# Mutating a minibinder against a putative Moraxella restriction endonuclease

A methionine in a loop, just ahead of a beta strand, marked the spot where the target met both a helix and a strand of the starting design, a 67-residue minibinder. The target was a putative restriction endonuclease domain-containing protein from Moraxella, possibly just one domain of it. All structures and binding outcomes here were computed, not measured.

Target sequence: MNCDVDNKMTTQEFLAMLQNSDKDKRTELINGQMVQIAPMKPRQAKLIVNCANLITTHLYNQKSSCFCFTKMICKIDEHNCPQPDILVVCNDSVHGELLAHPTVVGEIFSSNRSNDMKKLARYKKCPSIFEILMIEQNKMQITLHKKTKWGNGRMRLIMQASVFI

Starting binder: MSLIDILLLEILTPLKNDGELEEKEDRARKEGKIVDLTFEYKGYKVNVEIEYFDEEDDEKYIISVEP

Co-folded model of the target and the binder:
């Protein structure tokens, strides 16, 4: 019943708390714990804009039903609502104010690398996410995690559009 | 334009005109090995390490650029 280490906030509880908050601070829910997001630095912001521009241009040129978002809360399960730097969500999952079922997520590593690694672990377990970009901002390195285990024809079409980005 | 910006812009939107990267991806997948490749892209030396995880059927690409 009461597990001090495992006292996890649900997505529903998290979203309810956000509706009642007037603070200008951005937060996300990772493994049932609210995590405050550090203020964005100029280099991080520039990388996000450049990445979003390339992804959006690619999706448009491919006439994709998917859209790129930045800095938007997305539900991935009942204990995880991350706010990834880069987020791709497709037509069937763009409803209301809460995005869900992302196909691509991108993170630019922050000073809180422990939280970034927790997010990566959750992204890997999310069935809708097929590509995960982890971008270094202090060296010229990108790590791409690509899932091929569930690559049927429809999923490959979505992943193919994302790969061109 | 920083080196990080070049990596992000040029690597994330590659035009696969010759298929070399795709061929090495297929080899890494079939052989279940870590495969390294090095090539030049717009004057930069680019290293790509490809790792295939047989039990998870997942791929990991580490893409880095030497100055």
């Amino acid at each position: 019943m009461n597990c001090d280490v495992d006292n996890k906030m649900t997505t529903q509880e998290f979203l309810a708390m956000l509706q009642n908050s007037d603070k200008d601070k951005r937060t996300e829910l990772i493994n049932g714990q609210m995590v405050q997001i550090a203020p964005m630095k100029p280099r991080q912001a520039k990388l996000i804009v450049n990445c979003a521009n390339l992804i959006t241009t690619h999706l448009y040129n491919q006439k994709s039903s998917c859209f790129c978002f930045t800095k938007m809360i997305c539900k991935i399960d009942e204990h995880n609502c991350p706010q990834p730097d880069i987020l791709v969500v497709c037509n069937d999952s763009v409803h209301g104010e809460l995005l869900a079922h992302p196909t691509v997520v991108g993170e630019i590593f922050s000073s809180n690398r422990s939280n970034d690694m927790k997010k990566l672990a959750r992204y890997k377990k999310c069935p809708s996410i097929f590509e995960i970009l982890m971008i270094e901002q202090n060296k010229m390195q990108i790590t791409l995690h690509k899932k091929t285990k569930w690559g049927n024809g429809r999923m490959r079409l979505i992943m193919q559009a994302s790969v061109f980005i | 334009m920083s080196l990080i910006d070049i990596l992000l812009l040029e690597i994330l939107t590659p035009l696969k005109n010759d298929g070399e990267l795709e061929e090495k991806e297929d080899r890494a997948r079939k052989e279940g090995k870590i495969v390294d490749l090095t090539f030049e892209y717009k004057g930069y030396k680019v290293n790509v390490e490809i790792e295939y995880f047989d039990e998870e059927d997942d791929e990991k690409y580490i893409i880095s650029v030497e100055p």

The binder's third strand paired with the target through backbone hydrogen bonds, from binder Glu59, Tyr61, Ile63 and Val65 to target Lys146, Leu144, Ile142 and Met140, respectively. Its first helix lay against mostly hydrophobic target residues. Each candidate was built from the best design so far, called the working design, and compared with it.

## Leu9Phe/Asp58Phe/Val65Met

Binder Leu9, in the first helix, touched target Leu54. In the third strand, Asp58 grazed target Lys146, Lys147 and Thr148, while Val65 rested on target Met140. When assessed, the triple mutant was predicted to outperform the start, and it became the working design.

The pose shifted, and Phe58 lay against target Lys124, Ile132, His145, Lys146 and Lys147. Phe9 added target His58, and Met65 kept the valine's contacts. Binder Tyr44 and Glu56 also reached target Met140 and Lys124, respectively. The hydrocarbon stems of lysines can cradle an aromatic ring, making Phe58 a plausible contributor, although no mutation was tested alone.

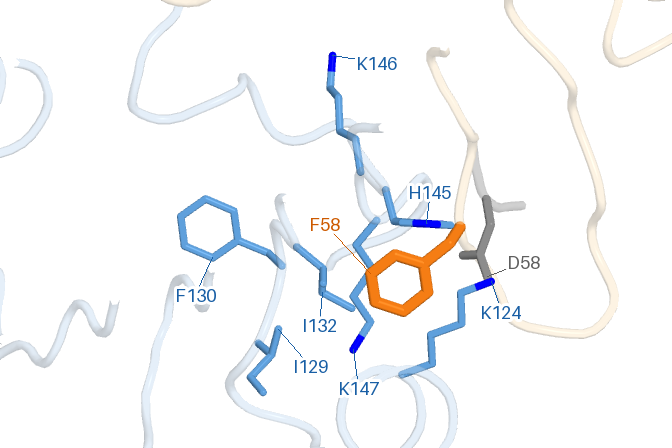
Binder Asp58Phe, with the old side chain gray, the new one orange, and target residues including Lys124, Ile132 and His145 blue. Dashes in these pictures mark polar contacts in a single prediction; the text follows the consensus of the predictions, so the two can differ.

## Ile62Thr

Binder Ile62, in the third strand, leaned on target Gln141. The takeaway for Ile62Thr was that predicted binding improved, and the mutation was carried forward.

Thr62 touched the same glutamine in a shifted pose. Threonine retains the beta branching that suits strands, and its hydroxyl may be more comfortable beside a polar neighbor.

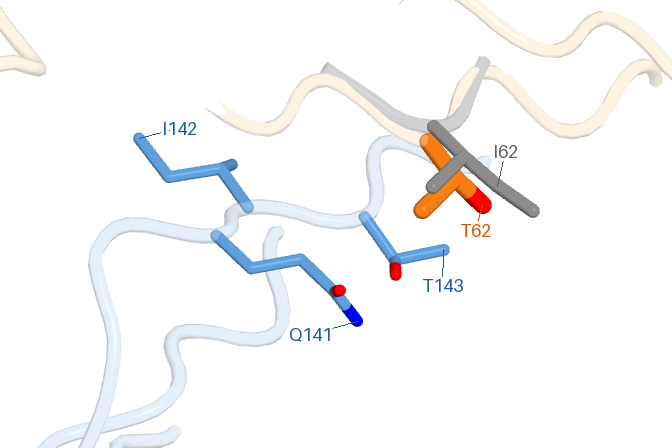
Binder Ile62Thr beside target Gln141, Ile142 and Thr143.

## Ile6Ala/Lys60Asp/Tyr61Phe

Binder Ile6, in the first helix, had no lasting target contact. On the third strand, Lys60 lay against target Thr143 and His145, and Tyr61 paired with the backbone of target Leu144. Together these mutations seemed unfavorable to modelled binding and were dropped.

Ala6 remained uninvolved, Asp60 added a hydrogen bond to target His145, and Phe61 pressed against target Leu144 and Lys146 as the pose shifted. These added contacts did not explain the decline.

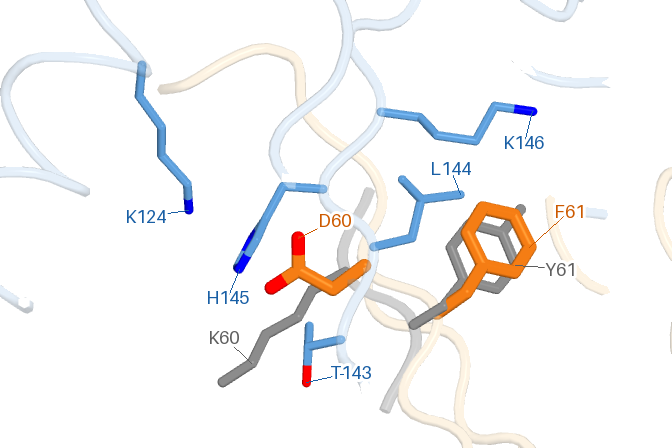
Binder Lys60Asp and Tyr61Phe with target Thr143, Leu144, His145 and Lys146.

## Lys60Glu/Ile63Phe/Ser64Ala

Along the binder's third strand, Lys60 touched target Thr143 and His145, Ile63 paired with target Ile142, and Ser64 met target Gln141. When all three were mutated, predicted binding went down sharply, and the candidate was discarded.

The binder could no longer be placed reliably. Charge reversal at position 60 or extra bulk at 63 might have disturbed the pairing, but the three effects could not be separated.

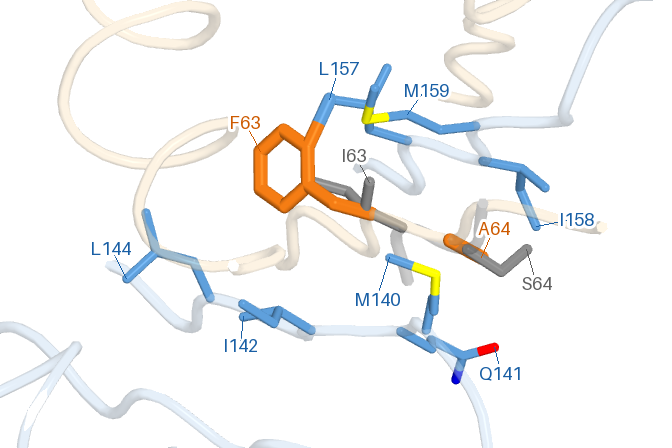
Binder Ile63Phe and Ser64Ala near target Met140, Gln141, Ile142 and Leu144.

## Ile63Ser

This candidate changed only binder Ile63, the backbone partner of target Ile142. Its computed standing was below that of the working design, so isoleucine stayed.

No trustworthy pose emerged. Serine has the same backbone bonding groups, but it is less hydrophobic and less inclined to form strands, which may have loosened this segment.

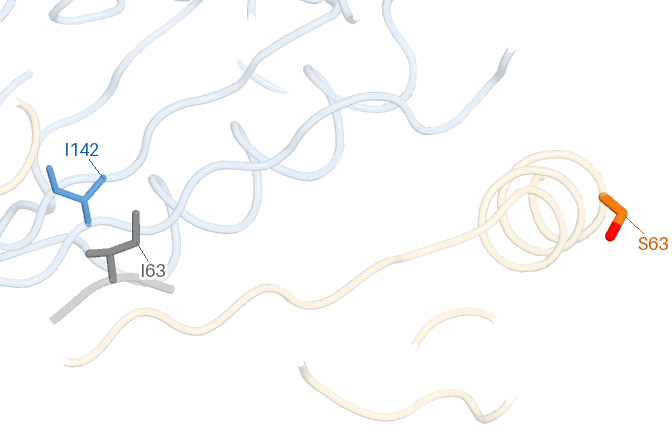
Binder Ile63Ser, laid onto the earlier design's pose, beside target Ile142.

## Tyr61Phe

Binder Tyr61 was hydrogen-bonded through its backbone to target Leu144. Assessed alone, Tyr61Phe was predicted to perform much like the working design and was not adopted.

Phe61 kept that bond and touched target Lys146 in a shifted pose. The tyrosine hydroxyl appeared dispensable, suggesting that the earlier loss with Ile6Ala/Lys60Asp/Tyr61Phe involved at least one of the other mutations.

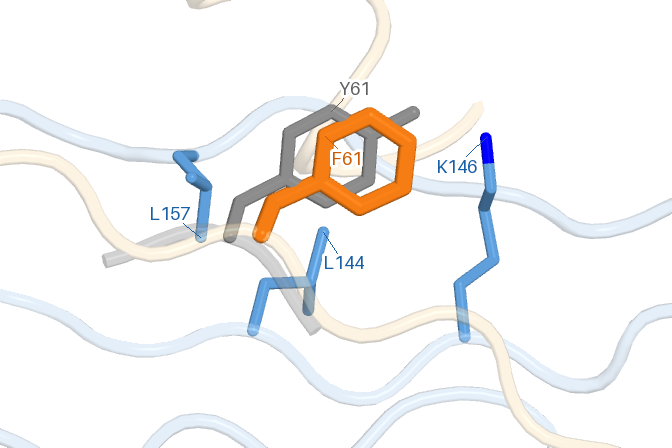
Binder Tyr61Phe with target Leu144, Lys146 and Leu157.

## Ser64Thr

Binder Ser64 sat against target Gln141. The takeaway for Ser64Thr was that expected binding held steady, leaving the working design unchanged.

The pose shifted and Thr64 formed a hydrogen bond to that glutamine. Such a bond often just replaces one to water, which could explain the lack of a clear gain.

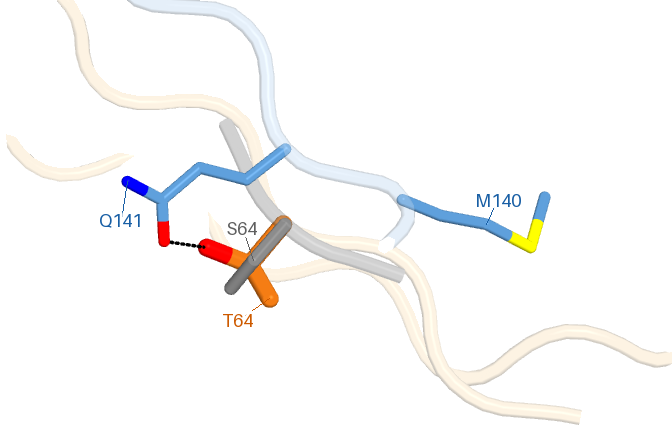
Binder Ser64Thr next to target Met140 and Gln141.

## Lys60Tyr

Binder Lys60 stretched across target Thr143 and His145. Placing tyrosine there seemed unfavorable to predicted binding, and lysine was retained.

The resulting pose was too uncertain to interpret. A rigid ring may fit poorly where a flexible chain had lain, or the positive charge may have mattered.

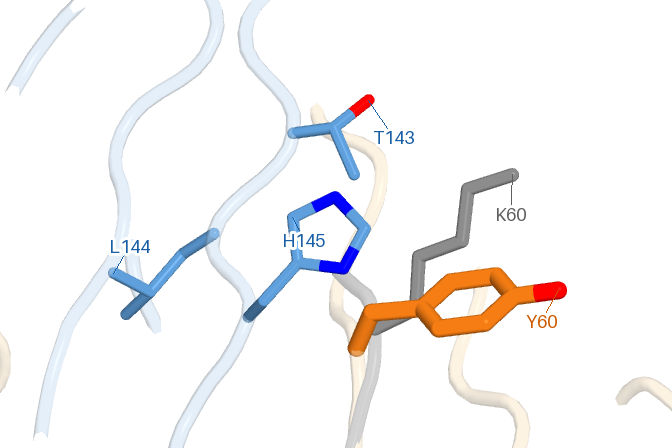
Binder Lys60Tyr with target Thr143, Leu144 and His145.

## Leu8Phe

Binder Leu8, in the first helix, contacted target Leu54 in the working design. With phenylalanine in its place, modelled binding stayed about level, and the mutation was left behind.

Phe8 met target Ile142 instead, and binder Lys16 reached target Ile165. Exchanging one hydrophobic partner for another was apparently an even trade.

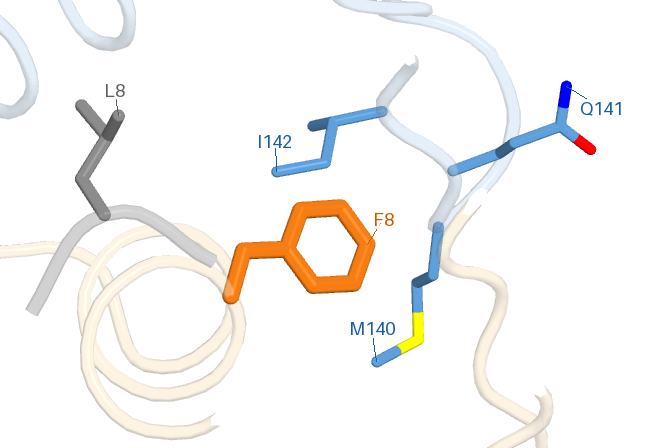
Binder Leu8Phe near target Met140, Gln141 and Ile142, with the old binder laid onto the new pose.

## Phe9Trp/Phe58Val/Lys60Ile

By this stage binder Phe9 had no persistent target contact. Binder Phe58 nestled among target Lys124, Ile132 and His145 through Lys147, while Lys60 touched target Thr143 and His145. The set ranked below the working design in predicted binding and was rejected.

The binder adopted a different pose. Trp9 found no stable partner, Val58 only brushed target Lys146 through Thr148, and Ile60 kept just target His145. Valine was probably too small to replace the ring, though the other mutations may have shared the blame.

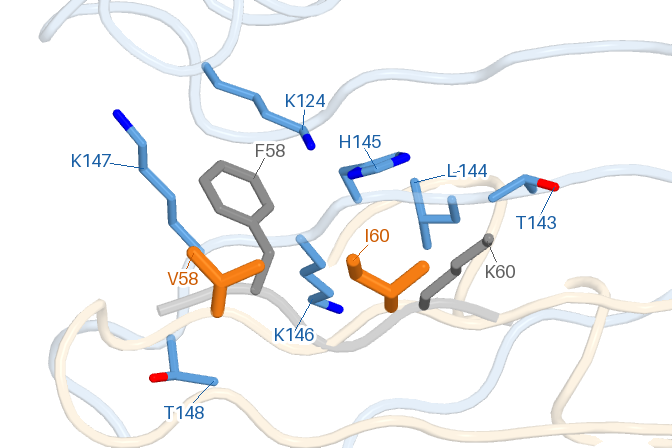
Binder Phe58Val and Lys60Ile among target residues including Lys124, Thr143, His145 and Lys147.

## Tyr44Ile

Binder Tyr44, in the second strand, made only glancing contact with target Met140. On assessment, Tyr44Ile was predicted to underperform the working design and was set aside.

Ile44 had no regular target contact, and the pose shifted. The tyrosine may have helped enclose the methionine or supported the binder's own fold.

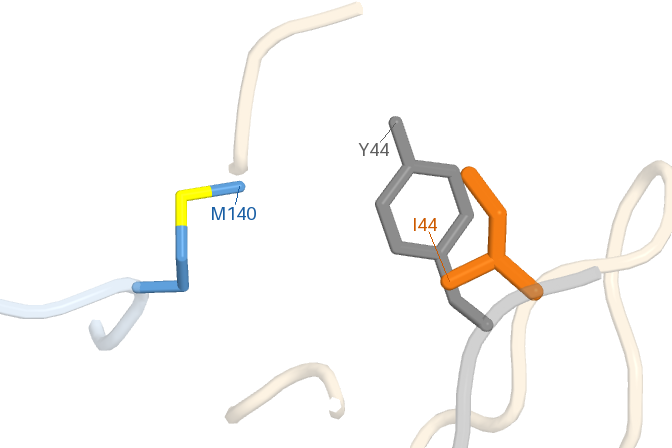
Binder Tyr44Ile and target Met140.

## Glu59Ser

Binder Glu59, in the third strand, paired with the backbone of target Lys146 and touched target Thr148. The takeaway was that computed binding improved, so Glu59Ser entered the working design.

Ser59 kept the backbone bond but gave up the threonine contact. Elsewhere, binder Lys16 and Leu21 reached target Ile165, and binder Glu22 formed a salt bridge with target Lys149. The smaller, neutral side chain may have let the second helix settle closer to the target.

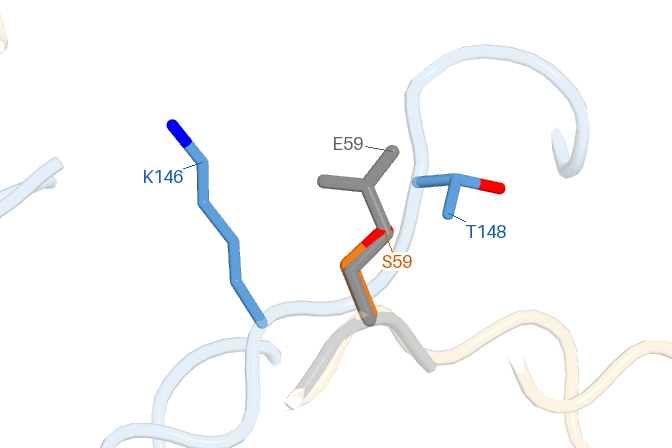
Binder Glu59Ser beside target Lys146 and Thr148.

## Glu25Phe

Binder Glu25, in the second helix, skimmed target Thr148. Phenylalanine at this position appeared unfavorable to modelled binding and was not kept.

Phe25 gained no steady partner. Binder Leu12 and Leu21 lost target Phe164 and Ile165, respectively, and the salt bridge from binder Glu22 disappeared. The bulky ring probably disturbed how the helices sat.

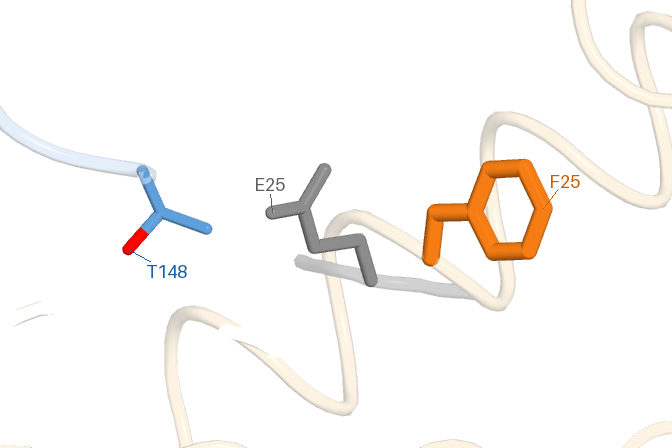
Binder Glu25Phe and target Thr148.

## Leu3Gly/Leu7Met/Ser64Ile

In the binder's first helix, Leu3 touched target Met140 and Leu7 touched target Ile142; on the third strand, Ser64 met target Gln141. With all three mutated, predicted binding stayed roughly put, and the working design stood.

Gly3 scarcely reached the methionine, but Met7 spanned target Met140, Gln141 and Ile142, and Ile64 kept the glutamine contact. Gains and losses may have cancelled.

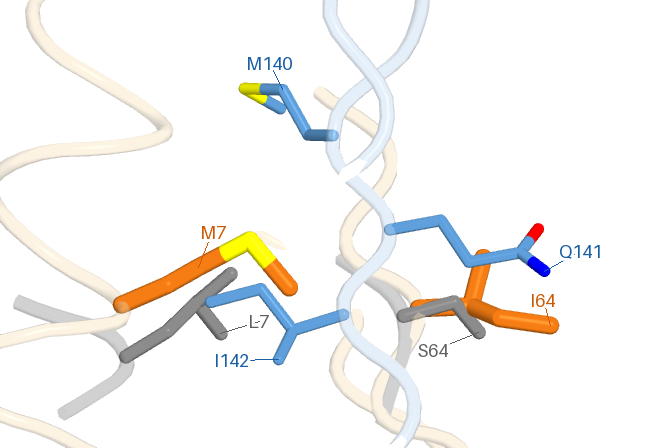
Binder Leu7Met and Ser64Ile with target Met140, Gln141 and Ile142.

## Asp5Trp

Binder Asp5, in the first helix, rested on target Asn50. In computed standing, Asp5Trp about matched the working design and was not carried forward.

Trp5 spread over target Leu47, Ile135, Glu136, Lys139 and Met140, and binder Phe9 gained hydrophobic partners. However, binder Leu3, Ile4 and Leu7 each lost a contact, so the large ring seemed to redistribute the helix's packing without improving it.

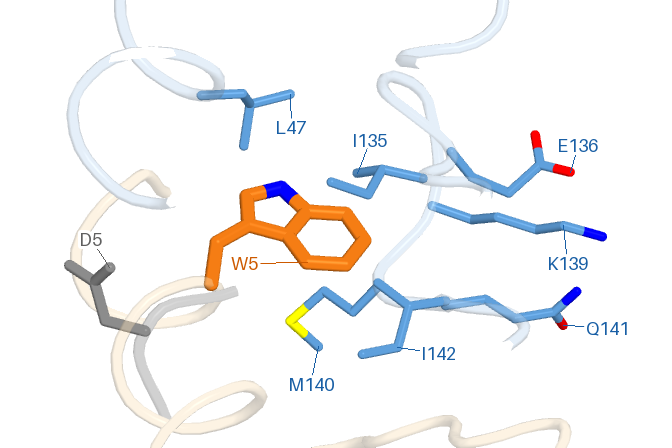
Binder Asp5Trp among target residues including Leu47, Ile135, Glu136, Lys139 and Met140.

## Glu40Asp/Tyr61Phe/Ser64Thr

Binder Glu40, in the first strand, had no consistent target contact. Binder Tyr61 paired with target Leu144 and lay against both it and target Ile165, while Ser64 touched target Gln141. Assessed together, the mutations were predicted to outperform the working design, and all were adopted.

Asp40 remained uninvolved, Phe61 kept the backbone bond and the contact with target Ile165, and Thr64 only grazed target Met140 and Gln141. The contacts did not explain the gain. Tyr61Phe and Ser64Thr had each been neutral in an earlier background, so the cause could have been Asp40, the combination, or the presence of Ser59.

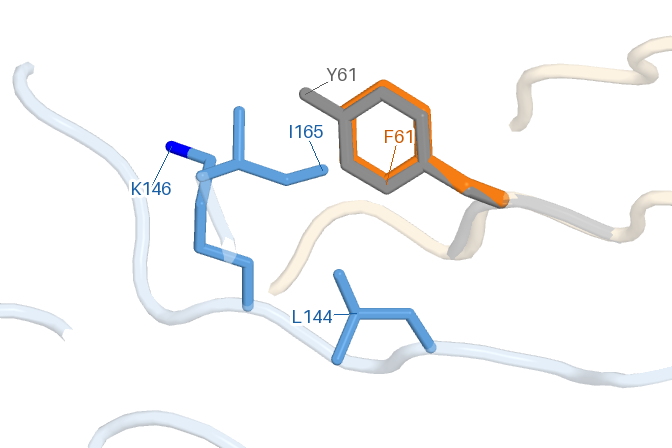
Binder Tyr61Phe with target Leu144, Lys146 and Ile165.

## Thr13Ala

Binder Thr13, in the first helix, had touched target Ile165 at the start but no longer had a steady partner. The takeaway for Thr13Ala was that predicted binding held steady, and threonine stayed.

Ala13 also made no lasting contact, suggesting that this position contributed little to the interface.

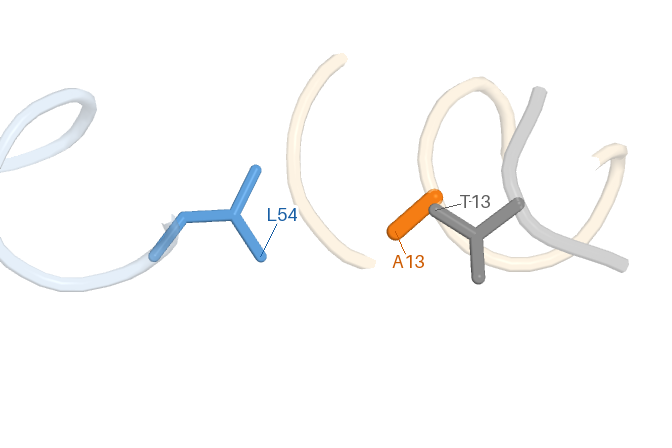
Binder Thr13Ala and target Leu54, with the old binder laid onto the new pose.

## The resulting design

The best design overall carried Leu9Phe/Glu40Asp/Asp58Phe/Glu59Ser/Tyr61Phe/Ile62Thr/Ser64Thr/Val65Met. It was predicted to bind far better than the start, with a confidently modelled interface.

Final binder: MSLIDILLFEILTPLKNDGELEEKEDRARKEGKIVDLTFDYKGYKVNVEIEYFDEEDFSKFTITMEP

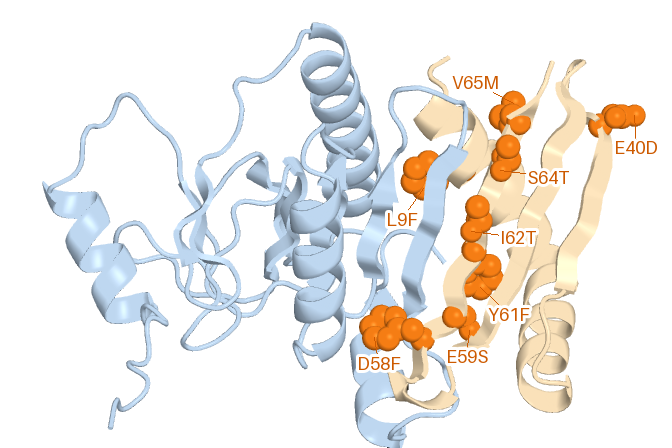
The whole final complex, with the target pale blue, the binder pale orange, and side chains that differ from the start as orange spheres.

## What this target wants from a binder

The predictions favored a strand that paired binder positions 57, 59, 61, 63 and 65 with the target backbone from Thr148 to Met140. Along it, they preferred small serine at 59, threonine at 62, and keeping lysine at 60 and isoleucine at 63. Phenylalanine at 58 packed broadly among the target's lysines, though its benefit was never isolated, and either aromatic residue served at 61.

Around that strand, the favored design set hydrophobic binder residues 3, 4, 8, 9 and 12 against target Met140, Ile135, Ile142, Leu54 and Ile165. Its second helix covered target Trp150, while binder Glu22 and Glu56 formed salt bridges with target Lys149 and Lys124.

Extra aromatic bulk at binder positions 5 and 8 brought no predicted advantage. The predictions argued against phenylalanine at 25 and isoleucine at 44, and every candidate that replaced binder Lys60 or Ile63, alone or in combination, was expected to bind less well.